# Shaping a minibinder against a cyanobacterial acyl-CoA thioesterase

The target is an acyl-CoA thioesterase from Cyanobacteriota.

Target sequence: MPETVTEQQHQRPWQIERAVLPQHTDHAGVMWHGSYLAWLEEARVEALRRAGLAYSDLSERGLELPVISLKIDYRQALLHGETVRVESWVLPQKGVKLPWRSAFLKANGSVAAEAHVELVLVDLSQGPGQRRLLRKAPEDLLQALEHLKKGPRQDSKAAQ

Starting binder sequence: GPELLASIEPENMAVEFYKEGDEVLVKIVRYEPEEGVPLKDRKVIEVVEAPFKELSEKDKEQVKFLAKFLGPWLQELLDQ

Predicted structure:
Amino acid sequence: MPETVTEQQHQRPWQIERAVLPQHTDHAGVMWHGSYLAWLEEARVEALRRAGLAYSDLSERGLELPVISLKIDYRQALLHGETVRVESWVLPQKGVKLPWRSAFLKANGSVAAEAHVELVLVDLSQGPGQRRLLRKAPEDLLQALEHLKKGPRQDSKAAQ
Amino acid sequence: GPELLASIEPENMAVEFYKEGDEVLVKIVRYEPEEGVPLKDRKVIEVVEAPFKELSEKDKEQVKFLAKFLGPWLQELLDQ
Repeated sequence: MPETVTEQQHQRPWQIERAVLPQHTDHAGVMWHGSYLAWLEEARVEALRRAGLAYSDLSERGLELPVISLKIDYRQALLHGETVRVESWVLPQKGVKLPWRSAFLKANGSVAAEAHVELVLVDLSQGPGQRRLLRKAPEDLLQALEHLKKGPRQDSKAAQ
Repeated sequence: GPELLASIEPENMAVEFYKEGDEVLVKIVRYEPEEGVPLKDRKVIEVVEAPFKELSEKDKEQVKFLAKFLGPWLQELLDQ
């Protein structure tokens, strides 16, 4: 078995933190699935921006990074008033697919939900009706993709 | 058969989008709520399979909402 698991064990997650507000909940004060979807998107946007793959940068190059699969495992309800950390990891590419994992963590560290998202890179340079899946990212984006897979830099005043 | 374009599994449901010729076929499966049980193991309470344009207005609205989280390419296909 390859030892790529060791590299993933050193990976720090990308993260965002959000409070569950009434707008995120149903009539019973329970966070509804639309809020999970929105927070997953926000988590991805922030991580991509920090890694140098902002959607605006991709768009300027005629590229798009759509989601082709999204699944959520709901374990515990999230309620109005809770603070939630969304932690995300980008896994090694599988063919044309870039796997993305997220966990929704309660303040006590328990996992309320887990998500598995698959992204693909699409080239739009041939015109609006011509979308081409890319098996390999352009050379100048490879470093940013590797940063995304490794996670954010360690938070250290000496490293900054 | 038809080419699977994308899928999304929000709470208690699964939606799949397929391309067949010039149409987008949508399969919606709704499941009985059951905390802690994977969707594949739950009781199915409704299945809708139809071209997007033939869905009820309620189902169209829900499918368009979910498609927003999959990307503009799918949204463009649904709007055709």

Nothing here is measured in a lab: the structures are predicted, and each effect is judged by a computed score for the interface.

## The binder's first strand and second helix

What does S7→L/W73→T do to the starting binder? Predicted binding is greatly reduced, so the starting design remains the reference, the best design so far. There, binder S7 forms backbone hydrogen bonds with target I68 and L70, while W73 in the second helix rests against target P66 and R131. The variant cannot be placed reliably on the target, and the loss cannot be assigned to either change alone.

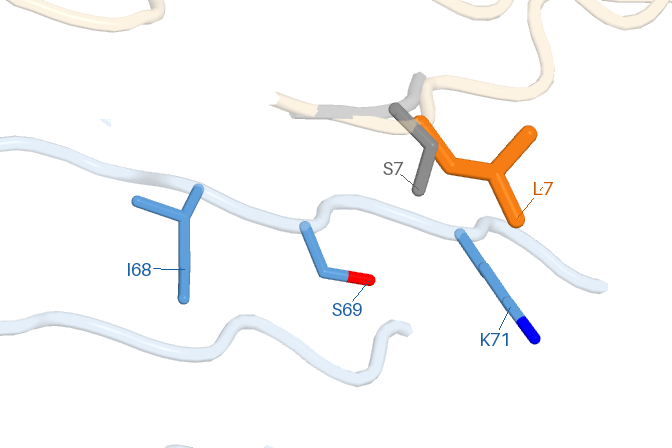
S7→L is shown with the variant laid onto the earlier design's pose, the old side chain in gray, the new one in orange, and target I68, S69 and K71 in blue. Dashes in these pictures mark polar contacts in a single prediction; the text counts only contacts that most of the models share.

How does the binder fare with P10→N, at the end of its first strand? It ranks worse, and proline stays. Both side chains touch target H33, but with asparagine, nearby binder I8 loses its contact with target L37. A polar amide may be a poor match for this partly hydrophobic patch.

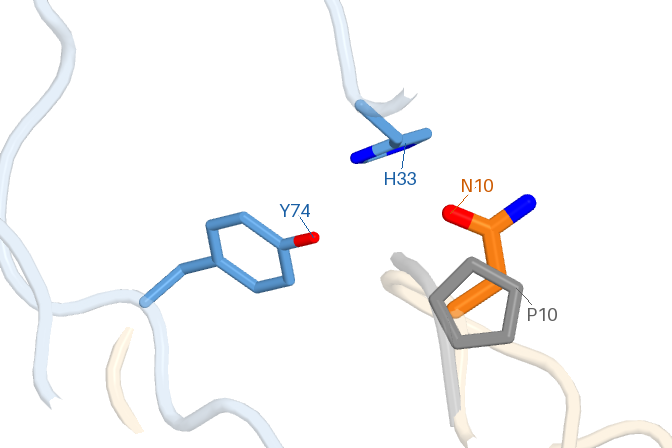
P10→N is shown beside target H33 and Y74.

What comes of P38→K/P72→A? Predicted binding is improved, and both changes enter the reference. Binder position 38, in a loop, has no consistent contact with the target before or after. In the second helix, P72 lies against target E64, whereas A72 hydrogen-bonds to it through the backbone. Alanine has the backbone NH that proline lacks, which could explain the gain, although this round does not separate the two changes.

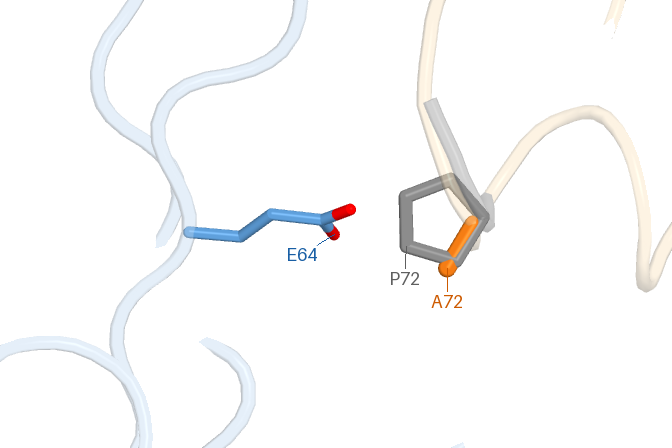
P72→A is shown with target E64.

## Around the target's H33 and L37

Does E11→P, just past the binder's first strand, make a difference? Predicted binding is essentially unchanged, and the reference keeps glutamate. Proline sits against target H33 and Y74 just as glutamate does, suggesting that a negative charge is not needed for this contact.

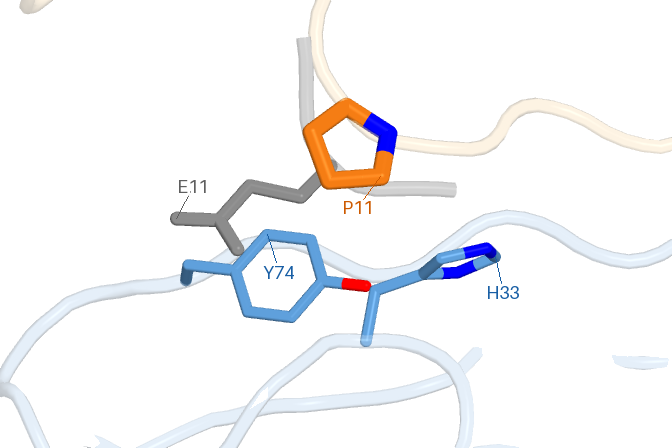
E11→P appears next to target H33 and Y74.

What happens with F69→M in the binder's first helix? The variant is far inferior by the score and is set aside. F69 lies against L37 and A38 on a target helix, and with methionine the prediction finds no dependable binding arrangement. Both residues are hydrophobic, so the site probably depends on the broad, rigid shape of the ring, which a flexible chain cannot supply.

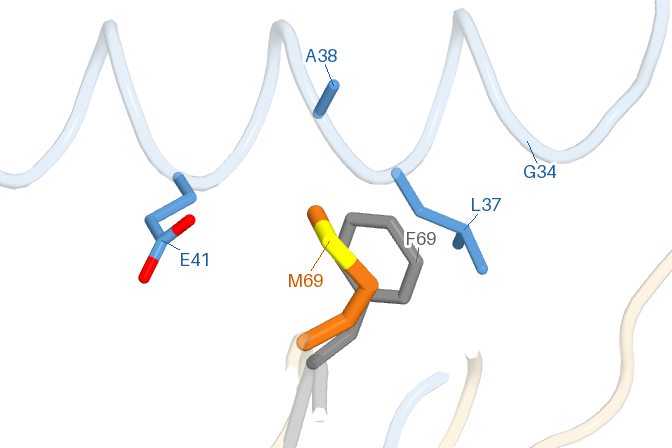
F69→M is shown with target G34, L37, A38 and E41.

And what of I8→F, in the middle of the first strand? Predicted binding is much weaker, so isoleucine stays. Binder I8 touches both L37 and L70 of the target. Phenylalanine keeps only L70, and binder E11 also loses its packing against target H33. The larger ring may fit this space badly enough to shift the neighbouring part of the binder.

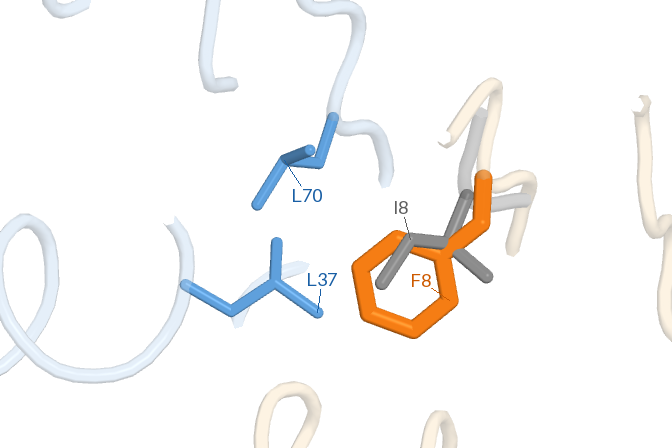
I8→F is shown with target L37 and L70.

## The binder's loops and first strand

How does the loop change E35→L affect the design? It ranks better and becomes the reference. Binder E35 only grazes target R75, while leucine settles against Y74, R75 and Q76. Next door, binder G36 gains a backbone hydrogen bond with the backbone of target Y74. Glutamate might look like the natural partner for arginine, but this target loop also offers an aromatic ring and the carbon stems of long side chains. Covering them seems to bring the two backbones together.

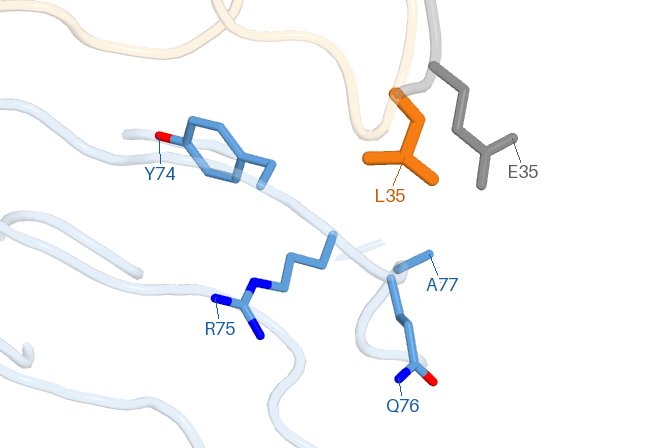
E35→L is shown alongside target Y74, R75, Q76 and A77.

What follows from M13→V/K38→P? The ranking hardly moves, and neither change is kept. Binder position 13, in the second strand, makes no lasting target contact with either residue. K38 by now touches target D73, and restoring proline removes that contact at no evident cost. This hints that P72→A drives the earlier gain from P38→K/P72→A, though the accompanying M13→V leaves room for doubt.

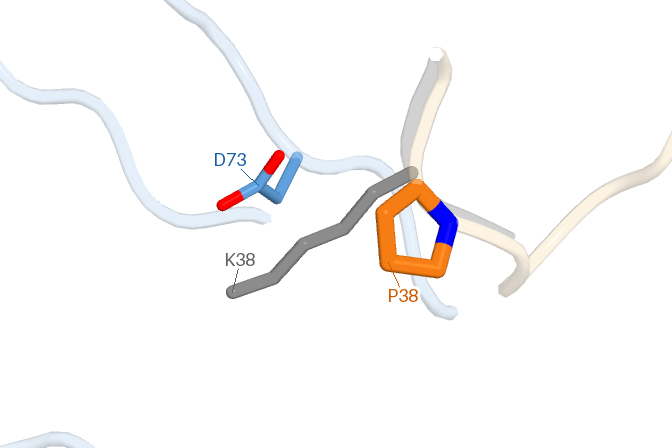
K38→P is shown near target D73.

What is the effect of P10→V? Predicted binding is stronger, and valine is carried forward. Where proline touches only target H33, valine reaches H33, L37 and I72. Binder E11 gains a hydrogen bond to target H33 while giving up its packing against Y74. Valine is nonpolar and its branched shape suits a strand. Taken with the asparagine result, this suggests that the position favors a compact hydrophobic group spanning the target's helix and strand.

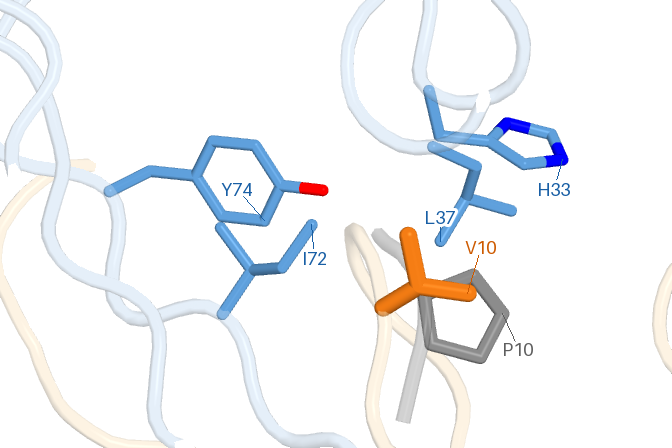
P10→V is shown among target H33, L37, I72 and Y74.

Does S7→A on its own alter the prediction? The design ranks about level with the reference, which retains serine. Alanine makes the same backbone hydrogen bonds with target I68 and L70. Pairing between strands relies on main-chain atoms, which is probably why the serine hydroxyl can go.

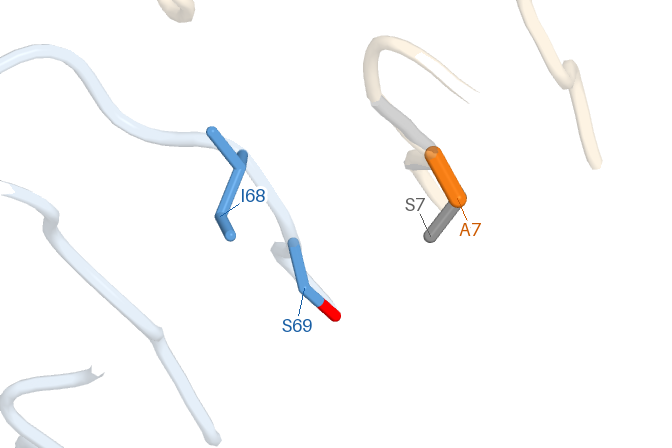
S7→A appears beside target I68 and S69.

Where does E11→Q leave the binder? Predicted binding is about the same, so glutamate remains. Glutamine preserves the hydrogen bond and packing with target H33, along with the backbone hydrogen bond to target Y74. A neutral amide of similar length appears to serve as well as the acid.

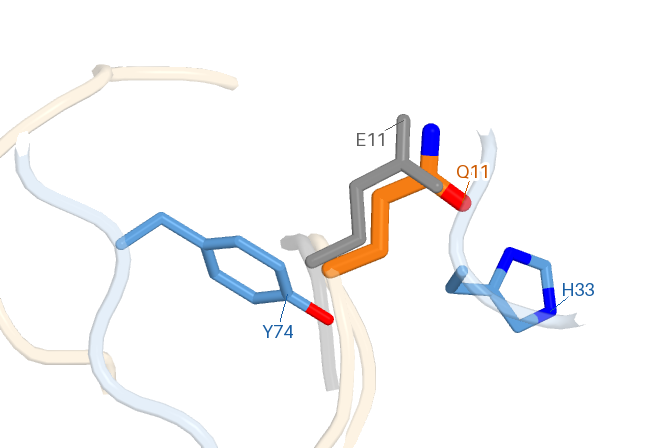
E11→Q is shown with target H33 and Y74.

How does L35→F compare with the reference? It is neither clearly superior nor inferior by the score, and leucine is kept. Phenylalanine covers target Y74, R75 and Q76 as leucine does, and extends to A77. The added reach brings no clear benefit, so leucine may already cover the useful part of this surface.

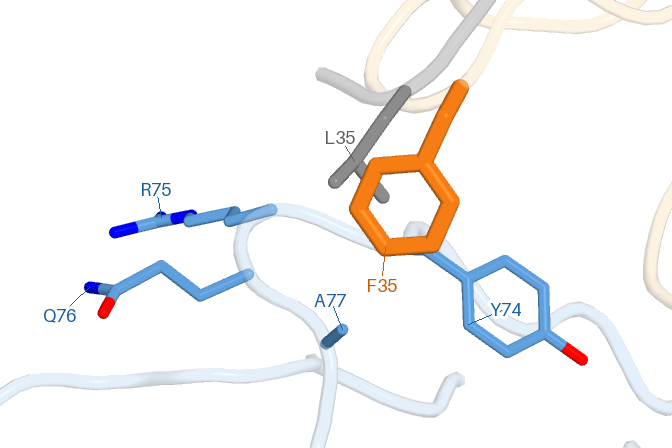
L35→F is shown against target Y74, R75, Q76 and A77.

## The backbone pairings and the target's R131

What does the pair S7→N/W73→Q bring? Predicted binding is little changed, and the pair is not adopted. Binder N7 keeps the backbone bonds to target I68 and L70 and adds a hydrogen bond and packing with S69. Binder Q73 loses tryptophan's contact with target P66, but still touches R131 and now hydrogen-bonds to it. Elsewhere, binder E9 gains a salt bridge with target K71, and binder F69 loses contact with target A38.

These gains and losses may cancel. Neither serine nor tryptophan looks indispensable here, although the first round, on an earlier reference, warns that not every pair of replacements is tolerated.

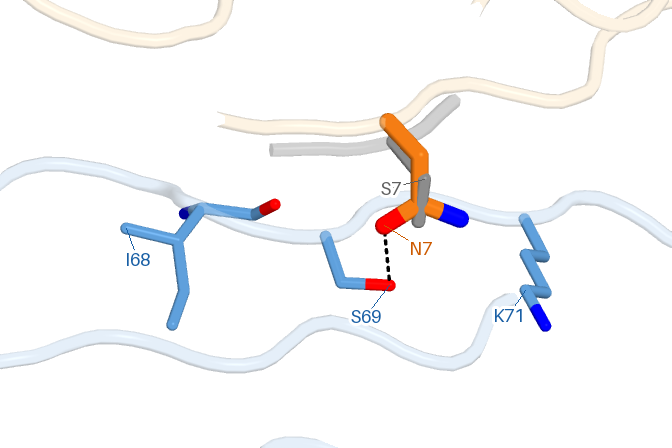
S7→N is shown with target I68, S69 and K71.

What happens when the binder's loop takes G36→M? The design ranks far worse, and glycine stays. G36 bonds backbone to backbone with target Y74, whereas the methionine variant has no trustworthy placement from which to read contacts. The loop plausibly needs a backbone shape that glycine adopts easily, or passes too close to the target to leave room for a long side chain.

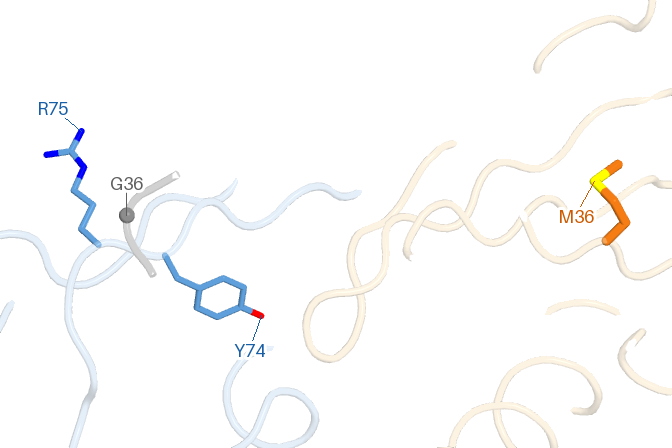
G36→M is shown near target Y74 and R75, with the variant laid onto the earlier design's pose.

How does E9→L/V37→Y turn out? Predicted binding is sharply reduced, and both changes are dropped. Like glutamate, binder L9 pairs with the backbone of target L70 and I72 and touches K71. Binder V37 has no regular target contact, and tyrosine only brushes target Y74. The visible damage is at binder L35, which loses Y74, R75 and Q76 on the target. The bulky tyrosine may displace the loop, but a cost from removing the acid beside K71 cannot be excluded.

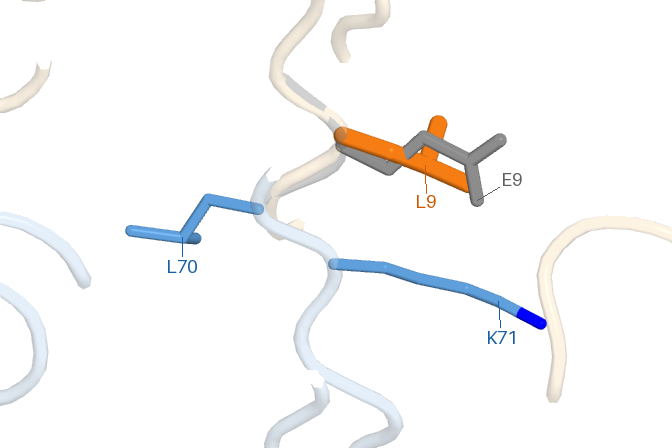
E9→L is shown beside target L70 and K71.

What results from E11→Q/W73→F? The variant ranks about the same, leaving the reference as it is. Binder Q11 again reproduces glutamate's contacts with target H33 and Y74. Binder F73 still rests on target R131 but no longer reaches P66. As in the round with glutamine at 73, the P66 contact appears expendable.

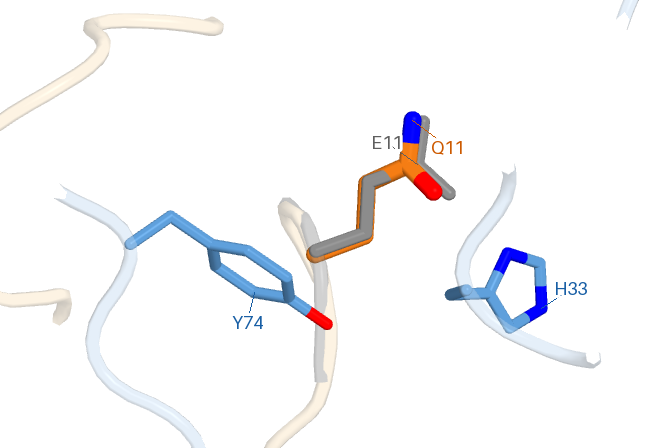
E11→Q is drawn with target H33 and Y74.

## The interface as a whole

The best design overall carries P10→V/E35→L/P38→K/P72→A. It ranks far better than the starting binder, and its interface is predicted with confidence.

Final binder sequence: GPELLASIEVENMAVEFYKEGDEVLVKIVRYEPELGVKLKDRKVIEVVEAPFKELSEKDKEQVKFLAKFLGAWLQELLDQ

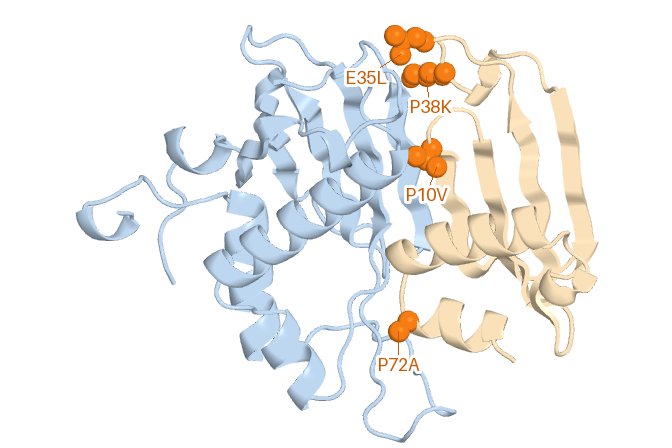
The whole final complex is shown with the target in pale blue, the binder in pale orange, and the side chains that differ from the start as orange spheres.

What does this target want from a binder? The predictions favor a strand that pairs with target I68, L70 and I72 through the backbone of binder positions 7 and 9. Along it, they favor compact, branched hydrophobic side chains: isoleucine at 8 against target L37 and L70, and valine at 10 against H33, L37 and I72. In the binder's loop, leucine or phenylalanine at 35 covers target Y74 to Q76, and glycine at 36 pairs with the Y74 backbone.

The binder's first helix supplies F69 against target L37 and A38, where the ring appears important. Its F65 and L70 also touch the target, though neither is varied. Alanine at 72 may be preferable to proline, but that change is never tested alone, and its bond to target E64 is not among the final contacts. There is more freedom at binder 11 and 73, and position 7 accepts alanine.

The predictions argue against phenylalanine at binder position 8, asparagine at 10 and methionine at 36 or 69, and against the pairs S7→L/W73→T and E9→L/V37→Y. Overall, they favor keeping the backbone pairings intact and flanking them with nonpolar side chains sized to the space available.